Client: The target is a TfoX/Sxy family protein from Nitrososphaerota: MKFQKANAEMVSFFDAIAPAAGAGIEKRKMFGYPCRFVNGNLFMGLYNNNMILRLPENDRADFVKLGGKPFEPMPGRIMKEYVLVPKEMIRSRGLKAWIGRSLSYASALPPKQKKAKKKK

The starting nanobody is: QVQLVESGGGVVQTGDSLMLSCTVSGHTDNLLAMGWFRQTPRKQREFVAAISWSGDRTIYGNSVKGRFTVSRDNAKNMVYLRMNSLKPEDTAVYFCAVGIPDDDRVGDVDEWDYWGQGTQVTVSS

In silico complex, binder last:
């Protein structure tokens, strides 16, 4: 099967599966990629057309056992609070449950002061 | 806690080049961007450049695009600003910052979590 990976396709998928804006959830972009914040804390986004999730340590360990990867955007620089969702998990029925855990984790973090400034 | 220390400032002449460095230390695990701002005495801080943690994505302010280059050293916790073709209007205190800025608000100082103390760049006519 020929797989064609386009930035627009991943953006469309991301927007379809990510929690909607509201109740402290904000849509943002970082370096041209969509992401989601809750109360000023990042919990999911795209990075080079791969999805990342912010998760607590035990959930990160479980996610990696299921084929996820540590988020290492450059060699030797692991972003410890994030995991990278592999392509095979993008179609997984369990992905929404992992996004839910990410949102719950980030919602329990202390709110950031700058979260009061919303996009217009 | 994150600490940032800028270095490399000084007095140069119009047309010269200069490279600024920023050493970043502390807990950076949740921070996805590093950036440079500048400030003159009568103005608010102006966005200069930003770079993703991966080092492969950059954003430049319009006044410096094509002349300045932001980069990272992946062997160190450092970010650089190479400034070419300097003009008197580039005279300012230059600050480095780290955070998770929204693209549409990258110039908003509130989008950046930690700041250095600044380094002076003076460009003579």
């Amino acid at each position: 099967m020929k797989f064609q990976k386009a930035n627009a396709e991943m953006v469309s998928f991301f927007d379809a599966i990510a929690p909607a804006a509201g109740a402290g959830i904000e849509k943002r972009k970082m370096f041209g990629y969509p992401c989601r914040f809750v109360n000023g804390n990042l919990f999911m986004g795209l990075y080079n057309n791969n999805m990342i999730l912010r998760l607590p340590e035990n959930d990160r360990a479980d996610f990696v056992k299921l084929g996820g990867k540590p988020f290492e955007p450059m060699p030797g620089r692991i972003m410890k609070e994030y995991v990278l969702v592999p392509k095979e998990m993008i179609r997984s029925r369990g992905l929404k449950a992992w996004i839910g855990r990410s949102l719950s984790y980030a919602s329990a973090l202390p709110p950031k002061q700058k979260k009061a400034k919303k996009k217009k | 806690q994150v600490q940032l220390v800028e270095s490399g400032g000084g007095v140069v002449q119009t047309g010269d080049s200069l490279m600024l460095s920023c050493t970043v230390s502390g807990h950076t695990d949740n921070l996805l961007a590093m950036g440079w701002f500048r400030q003159t005495p009568r103005k608010q801080r102006e966005f200069v450049a930003a770079i993703s943690w991966s080092g492969d994505r950059t954003i430049y302010g319009n006044s410096v695009k094509g002349r300045f280059t932001v980069s990272r050293d992946n062997a160190k916790n450092m970010v650089y600003l190479r400034m070419n073709s300097l003009k008197p209007e580039d005279t300012a205190v230059y600050f480095c910052a780290v955070g998770i800025p929204d693209d549409d608000r990258v110039g908003d100082v509130d989008e950046w979590d930690y700041w250095g103390q600044g380094t002076q760049v003076t460009v003579s006519s």

Consultant: All structures and binding outcomes here are computed predictions, not measurements.

Client: What does the binder mutation p.Ser52Asn do?

Consultant: It is predicted to improve binding and becomes the current lead. This CDR2 position rests against target Phe31 before and after, while binder Arg57 gains a hydrogen bond to that residue's backbone. The benefit may therefore be indirect.

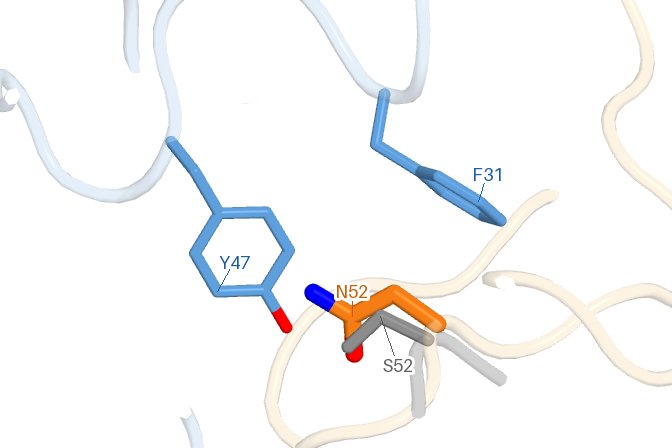
Binder p.Ser52Asn, old side chain gray and new orange, with target Phe31 and Tyr47 in blue. Only one of the repeated predictions is pictured each time, with dashes for its possible hydrogen bonds; only those that persist from model to model count as bonds in the text.

Client: With Asn52 carried forward, what about p.Trp53Arg?

Consultant: It is predicted to impair binding severely. In CDR2, Trp53 lies against target Pro73 and Arg77, whereas the mutant has no reliable docked arrangement. Replacing a broad aromatic ring with a positive charge beside an arginine plausibly trades packing for repulsion.

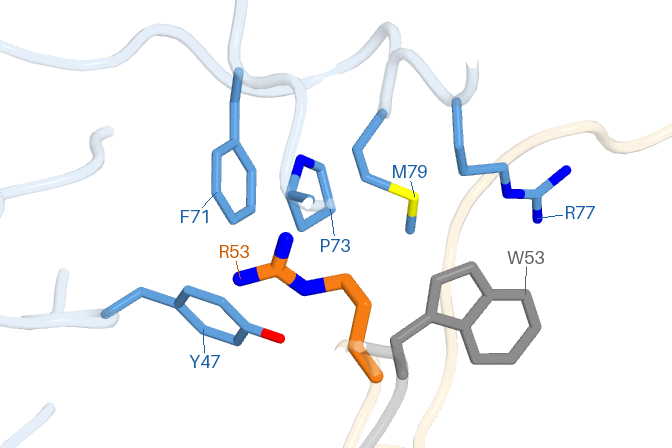
Binder p.Trp53Arg, overlaid on the earlier pose, with target Pro73, Arg77 and Met79.

Client: And p.Thr58Met + p.Asp103Trp?

Consultant: The pair is predicted to be very harmful. Thr58 in CDR2 only grazes the target, but Asp103 in CDR3 nestles against target Phe3, Lys29, Met30 and Phe31, hydrogen-bonding to the backbone of Lys29, Phe31 and Gly32. The mutant cannot be placed with confidence. Bulky Trp103 is the likelier cause, though this trial cannot separate the mutations.

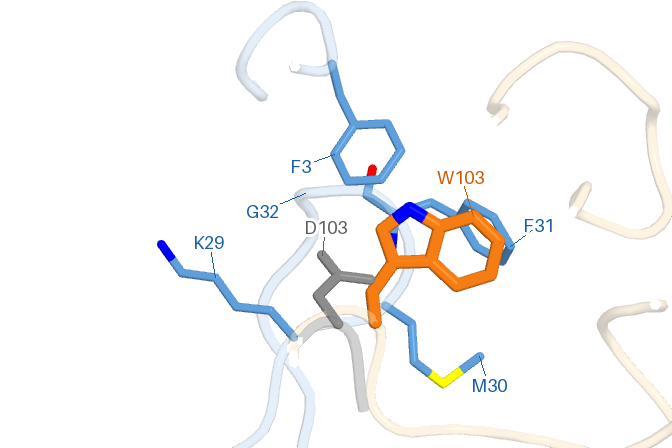
Binder p.Asp103Trp, overlaid on the earlier pose, with target Lys29, Phe31 and Gly32.

Client: How does p.Trp112Tyr fare?

Consultant: It underperforms in silico. Neither residue keeps a steady contact with the target, yet binder Ser54 loses its backbone hydrogen bond to target Tyr47. This CDR3 tryptophan might support the binder's loops, but direct contacts don't explain the result.

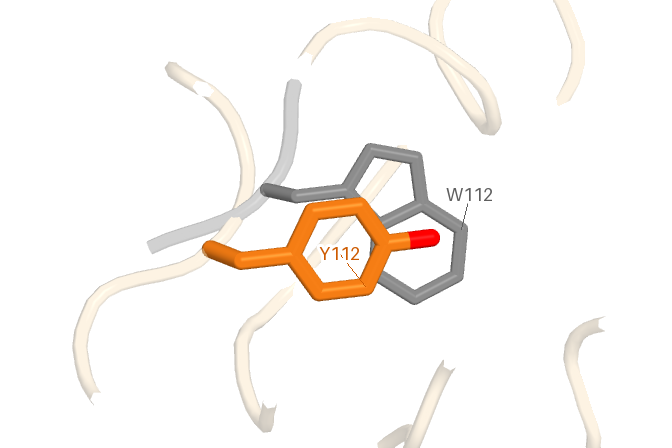
Binder p.Trp112Tyr, with no target residue near enough to draw.

Client: What happens with p.Asp102Val?

Consultant: It is predicted to be harmless, with no real gain, so the current lead stays. This CDR3 position keeps touching target Arg28 and exchanges a hydrogen bond to the target's Lys29 backbone for packing against its Phe37. Binder Asp104 gains a salt bridge to target Arg28, and binder Asn30 a backbone hydrogen bond to target Tyr82. Gains and losses seem to cancel.

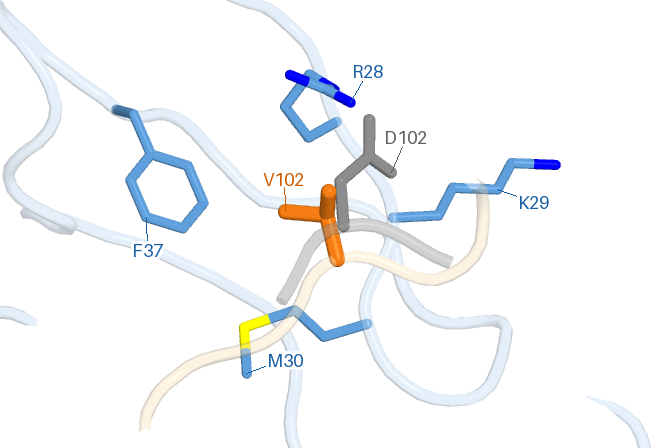
Binder p.Asp102Val with target Arg28, Lys29 and Phe37.

Client: What about p.Asp103Leu?

Consultant: It is predicted to diminish binding sharply, leaving no dependable model of the complex. Leucine resembles aspartate in shape, but its side chain cannot accept hydrogen bonds. The target backbone at Phe31 and Gly32 probably needs a polar partner.

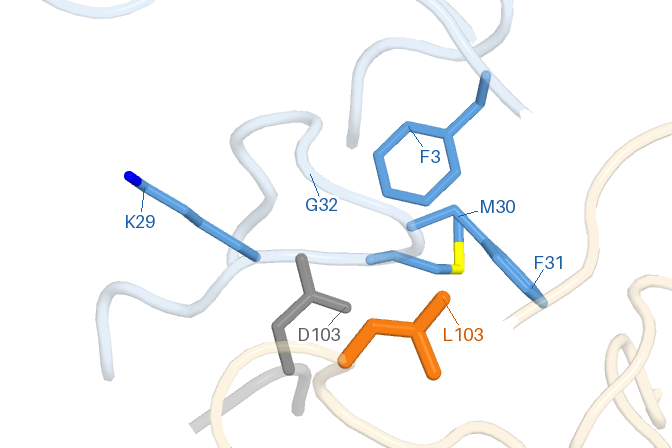
Binder p.Asp103Leu with target Lys29, Phe31 and Gly32.

Client: And p.Asp29Glu + p.Glu111Asp?

Consultant: Predicted binding is about the same, and neither is kept. Binder position 29, in CDR1, still leans on target Lys80, and position 111, in CDR3, retains salt bridges to target Arg28 and Lys114. Both swaps preserve charge, and these flexible partners can presumably accommodate the altered lengths.

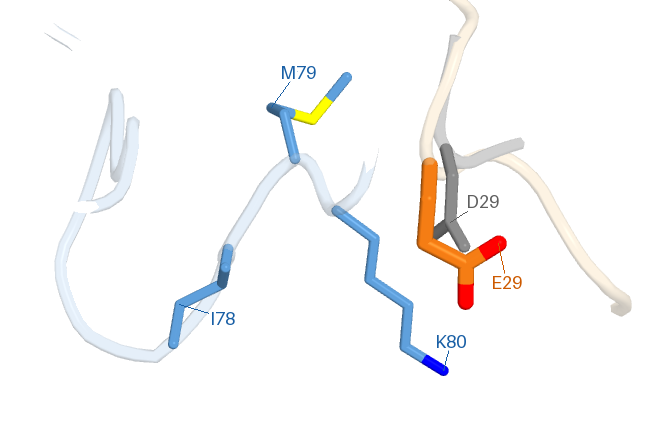
Binder p.Asp29Glu with target Ile78, Met79 and Lys80.

Client: What comes of p.Pro101Asp + p.Asp113Tyr?

Consultant: This variant is predicted to bind far more weakly. In the current lead's CDR3, Pro101 brushes target Lys29 and Met30, and Asp113 forms a salt bridge with target Lys112. The mutant has no convincing placement. Losing proline's rigidity, the charge pair, or both could be responsible.

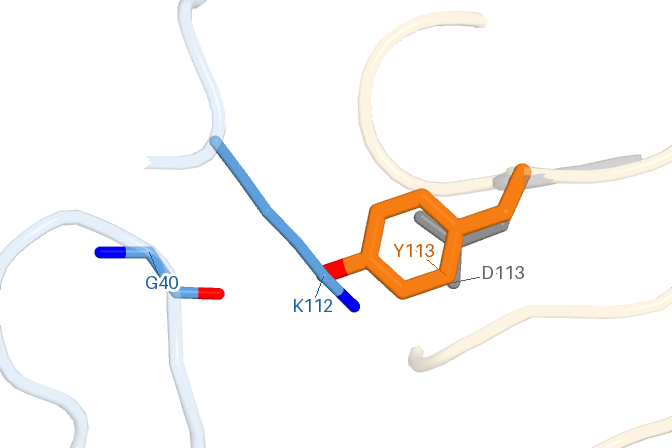
Binder p.Asp113Tyr, overlaid on the earlier pose, with target Gly40 and Lys112.

Client: How about p.Ser54Arg + p.Ile59Thr?

Consultant: Together these CDR2 mutations are predicted to impair binding. Ser54 sits against target Tyr47 and hydrogen-bonds to it, whereas the long arginine touches target Asn48 instead. Ile59 contacts target Phe3 and Phe31, but the smaller threonine reaches only Phe3, which binder Arg57 no longer touches. Either mutation could account for the decline.

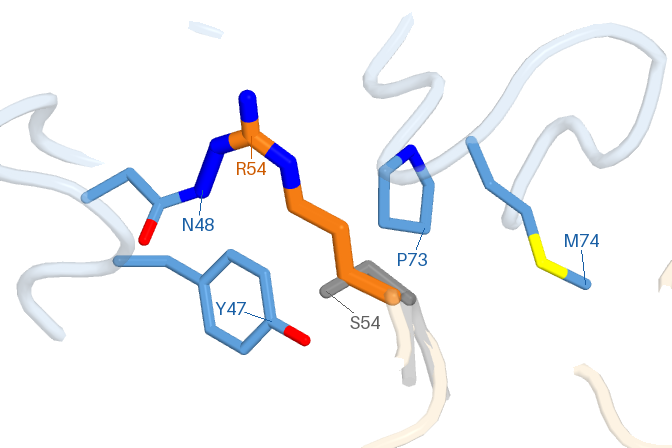
Binder p.Ser54Arg with target Tyr47 and Asn48.

Client: And p.Ile51Leu + p.Arg57Val?

Consultant: The pair underperforms in silico. Binder position 51 hardly reaches target Phe31 either way. Valine at 57 stays against Phe31 but gives up arginine's packing on target Phe3 and Tyr33, and its hydrogen bonds to target Tyr33 and the Gln4 and Phe31 backbone. Having no polar side chain here may matter, though Leu51 could also disturb CDR2.

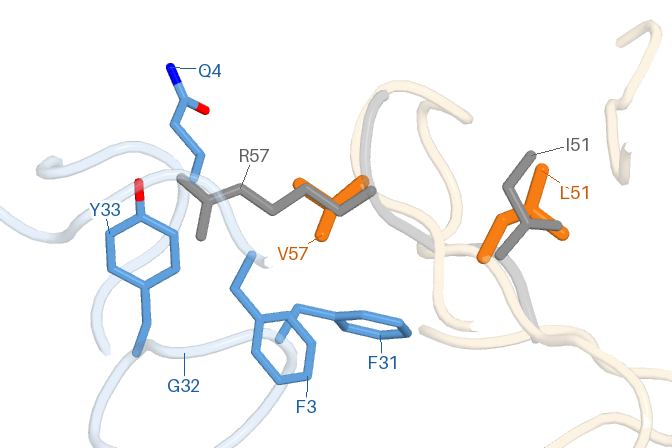
Binder p.Ile51Leu + p.Arg57Val with target Phe3, Gln4, Phe31 and Tyr33.

Client: What does p.Ile59Leu do?

Consultant: It is predicted to be neutral and is not adopted. Leucine covers target Phe3 and Phe31 as isoleucine does, suggesting that these rings accept either hydrophobic shape.

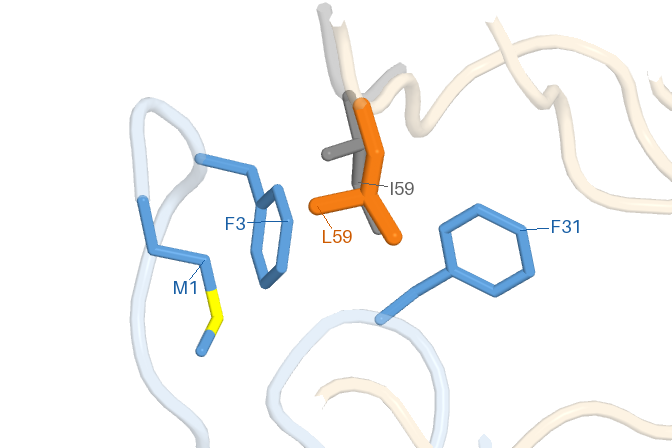
Binder p.Ile59Leu with target Met1, Phe3 and Phe31.

Client: And p.Asp103Val?

Consultant: It is predicted to be very harmful, and no trustworthy binding arrangement emerges. Valine is smaller than leucine but equally nonpolar, which points to lost hydrogen bonding with the target backbone more than to bulk.

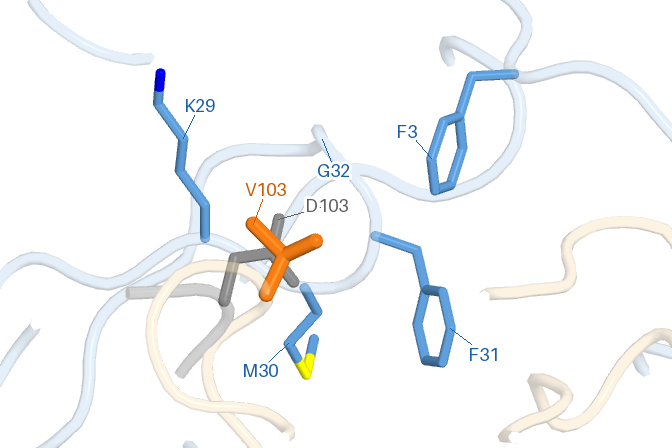
Binder p.Asp103Val with target Lys29, Phe31 and Gly32.

Client: How does p.Asp102Tyr compare with the current lead?

Consultant: It is predicted to bind more weakly. Tyrosine touches target Arg28 and Phe37 and hydrogen-bonds to target Glu26, but loses the bond to the target's Lys29 backbone. Valine loses that too without penalty, so the ring's size is a likelier problem.

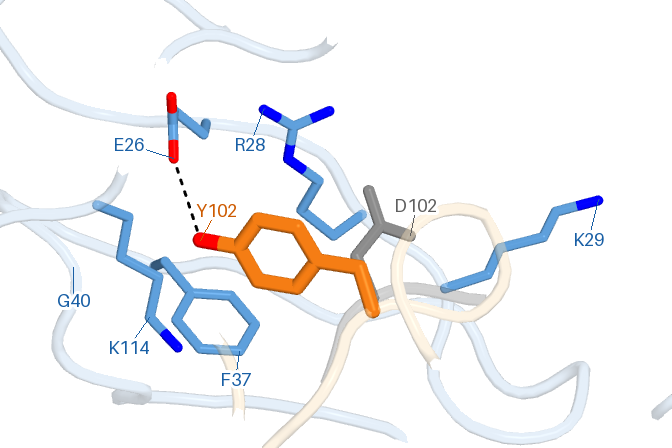
Binder p.Asp102Tyr with target Glu26, Arg28, Lys29 and Phe37.

Client: What about p.Asp113Phe?

Consultant: It is predicted to diminish binding greatly, and the complex cannot be modelled confidently. Phenylalanine cannot form the salt bridge to target Lys112. Since an aromatic residue here is damaging alone, Tyr113 may also suffice to explain the earlier paired trial.

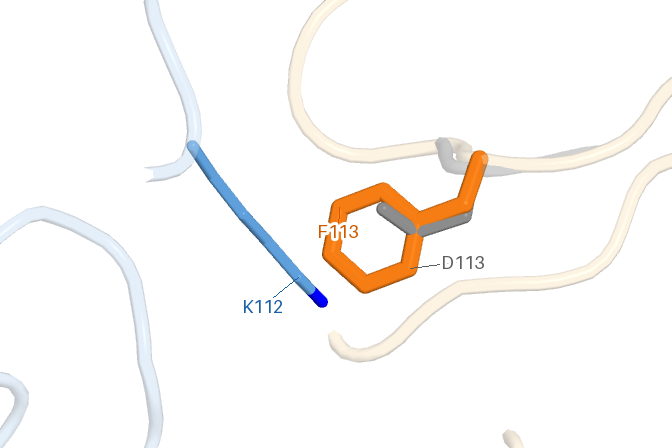
Binder p.Asp113Phe, overlaid on the earlier pose, with target Lys112.

Client: And p.Asp103Ser?

Consultant: It underperforms in silico, though less drastically than leucine or valine. Serine still hydrogen-bonds to the target backbone at Lys29 and Phe31, but loses the Gly32 bond and aspartate's packing. Binder Ile59 also parts from target Phe3. A small hydroxyl appears to replace the carboxylate only partly.

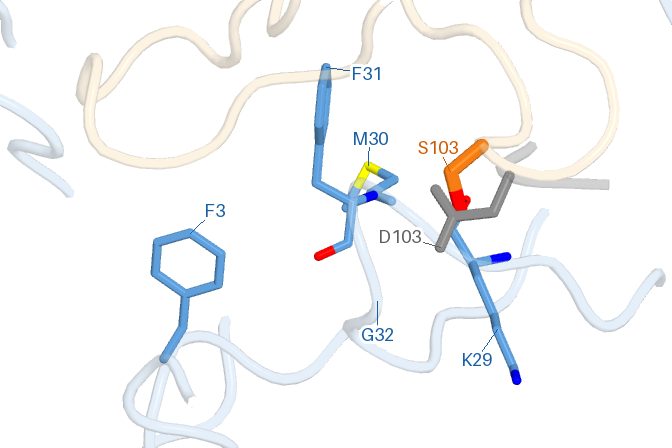
Binder p.Asp103Ser with target Phe3, Lys29, Phe31 and Gly32.

Client: What is the effect of p.Arg105Tyr?

Consultant: Predicted binding hardly changes, so Arg105 stays. This CDR3 arginine lies near the similarly charged target Arg28 and Lys114, while tyrosine rests against target Lys118 and hydrogen-bonds to its backbone. The contacts don't explain why that brings no gain.

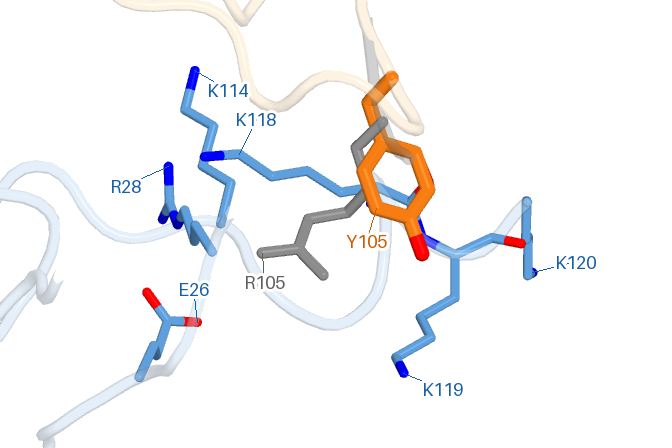
Binder p.Arg105Tyr with target Arg28, Lys114 and Lys118.

Client: How about p.Glu111Asn?

Consultant: It is predicted to boost binding and joins Asn52 in the current lead. Salt bridges to target Arg28 and Lys114 give way to a hydrogen bond with Arg28. Elsewhere, binder Asn30 gains packing against target Glu81 and a backbone hydrogen bond to target Tyr82, although binder Ile59 leaves target Phe3 and binder Arg72 nears the positive target Arg77. These mixed changes offer no clear cause; a neutral amide may let the interface settle differently.

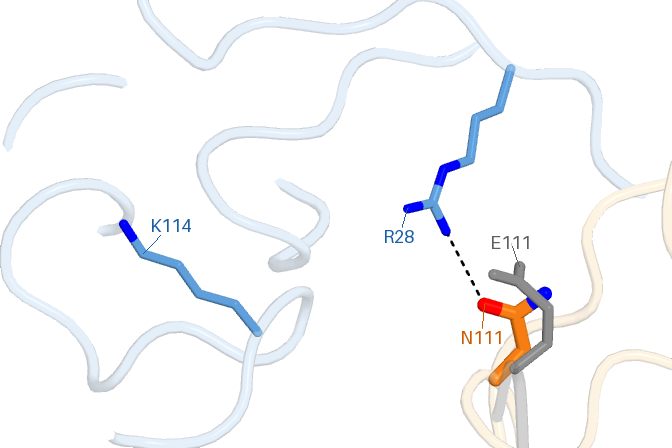
Binder p.Glu111Asn with target Arg28 and Lys114.

Client: And p.Asn30Ser + p.Arg57Asn?

Consultant: The pair is predicted to be helpful, and both are kept. In CDR1, Ser30 retains the contacts with target Glu81 and Tyr82 but no longer touches target Arg54. In CDR2, Asn57 stays against target Phe31 and hydrogen-bonds to target Asn48, giving up arginine's reach to target Phe3, Gln4 and Tyr33. Binder Leu32 also gains contact with target Leu42. Shorter polar residues seem to suffice, but neither mutation can be credited alone.

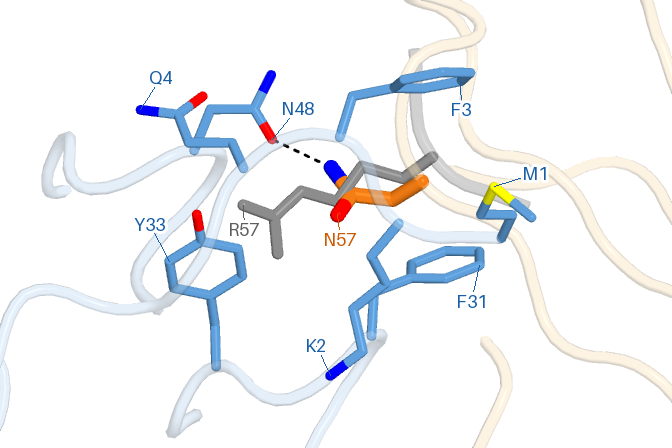
Binder p.Arg57Asn with target Phe3, Phe31, Tyr33 and Asn48.

Client: Which design is best overall?

Consultant: The one carrying p.Asn30Ser + p.Ser52Asn + p.Arg57Asn + p.Glu111Asn. Its interface is confidently modelled, and it is predicted to bind far more tightly than the starting nanobody.

Its sequence is: QVQLVESGGGVVQTGDSLMLSCTVSGHTDSLLAMGWFRQTPRKQREFVAAINWSGDNTIYGNSVKGRFTVSRDNAKNMVYLRMNSLKPEDTAVYFCAVGIPDDDRVGDVDNWDYWGQGTQVTVSS

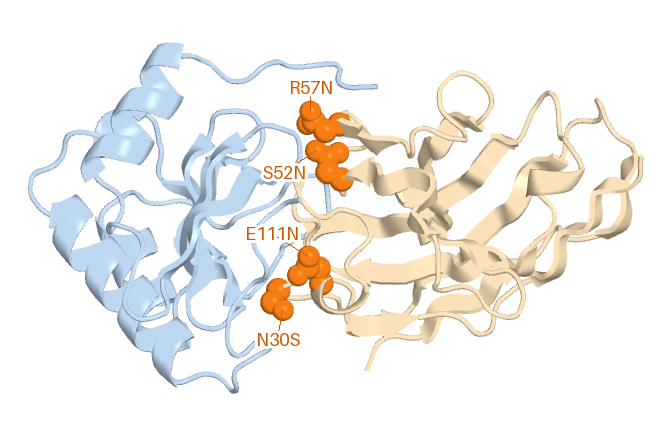
The final complex, target pale blue and binder pale orange, with the mutated side chains as orange spheres.

Client: What does this target want from a binder?

Consultant: The predictions favor covering target Phe31 with binder Ala33, Ala50, Asn52, Asn57 and an isoleucine or leucine at 59. Hydrophobic binder Leu32 and Ile100 cover target Met30 and Leu42, while the binder's aromatic Trp53 lies against target Pro73, Arg77 and Met79.

Among polar contacts, they most clearly favor binder Asp103 against the target backbone from Lys29 to Gly32, and binder Asp113 opposite target Lys112. The best model also uses compact, neutral polar residues: Ser30 by target Glu81, Ser54 by target Tyr47, Asn57 by target Asn48 and Asn111 by target Arg28.

On the binder, they argue against replacing Asp103, especially with a hydrophobic residue, and against aromatics at 113, arginine at 53 and tyrosine at 102 or 112. Arg54 with Thr59, and Leu51 with Val57, are disfavored as pairs. Salt bridges need judging individually, since predicted binding falls without the one at 113 but improves when those at 111 give way to asparagine's hydrogen bond.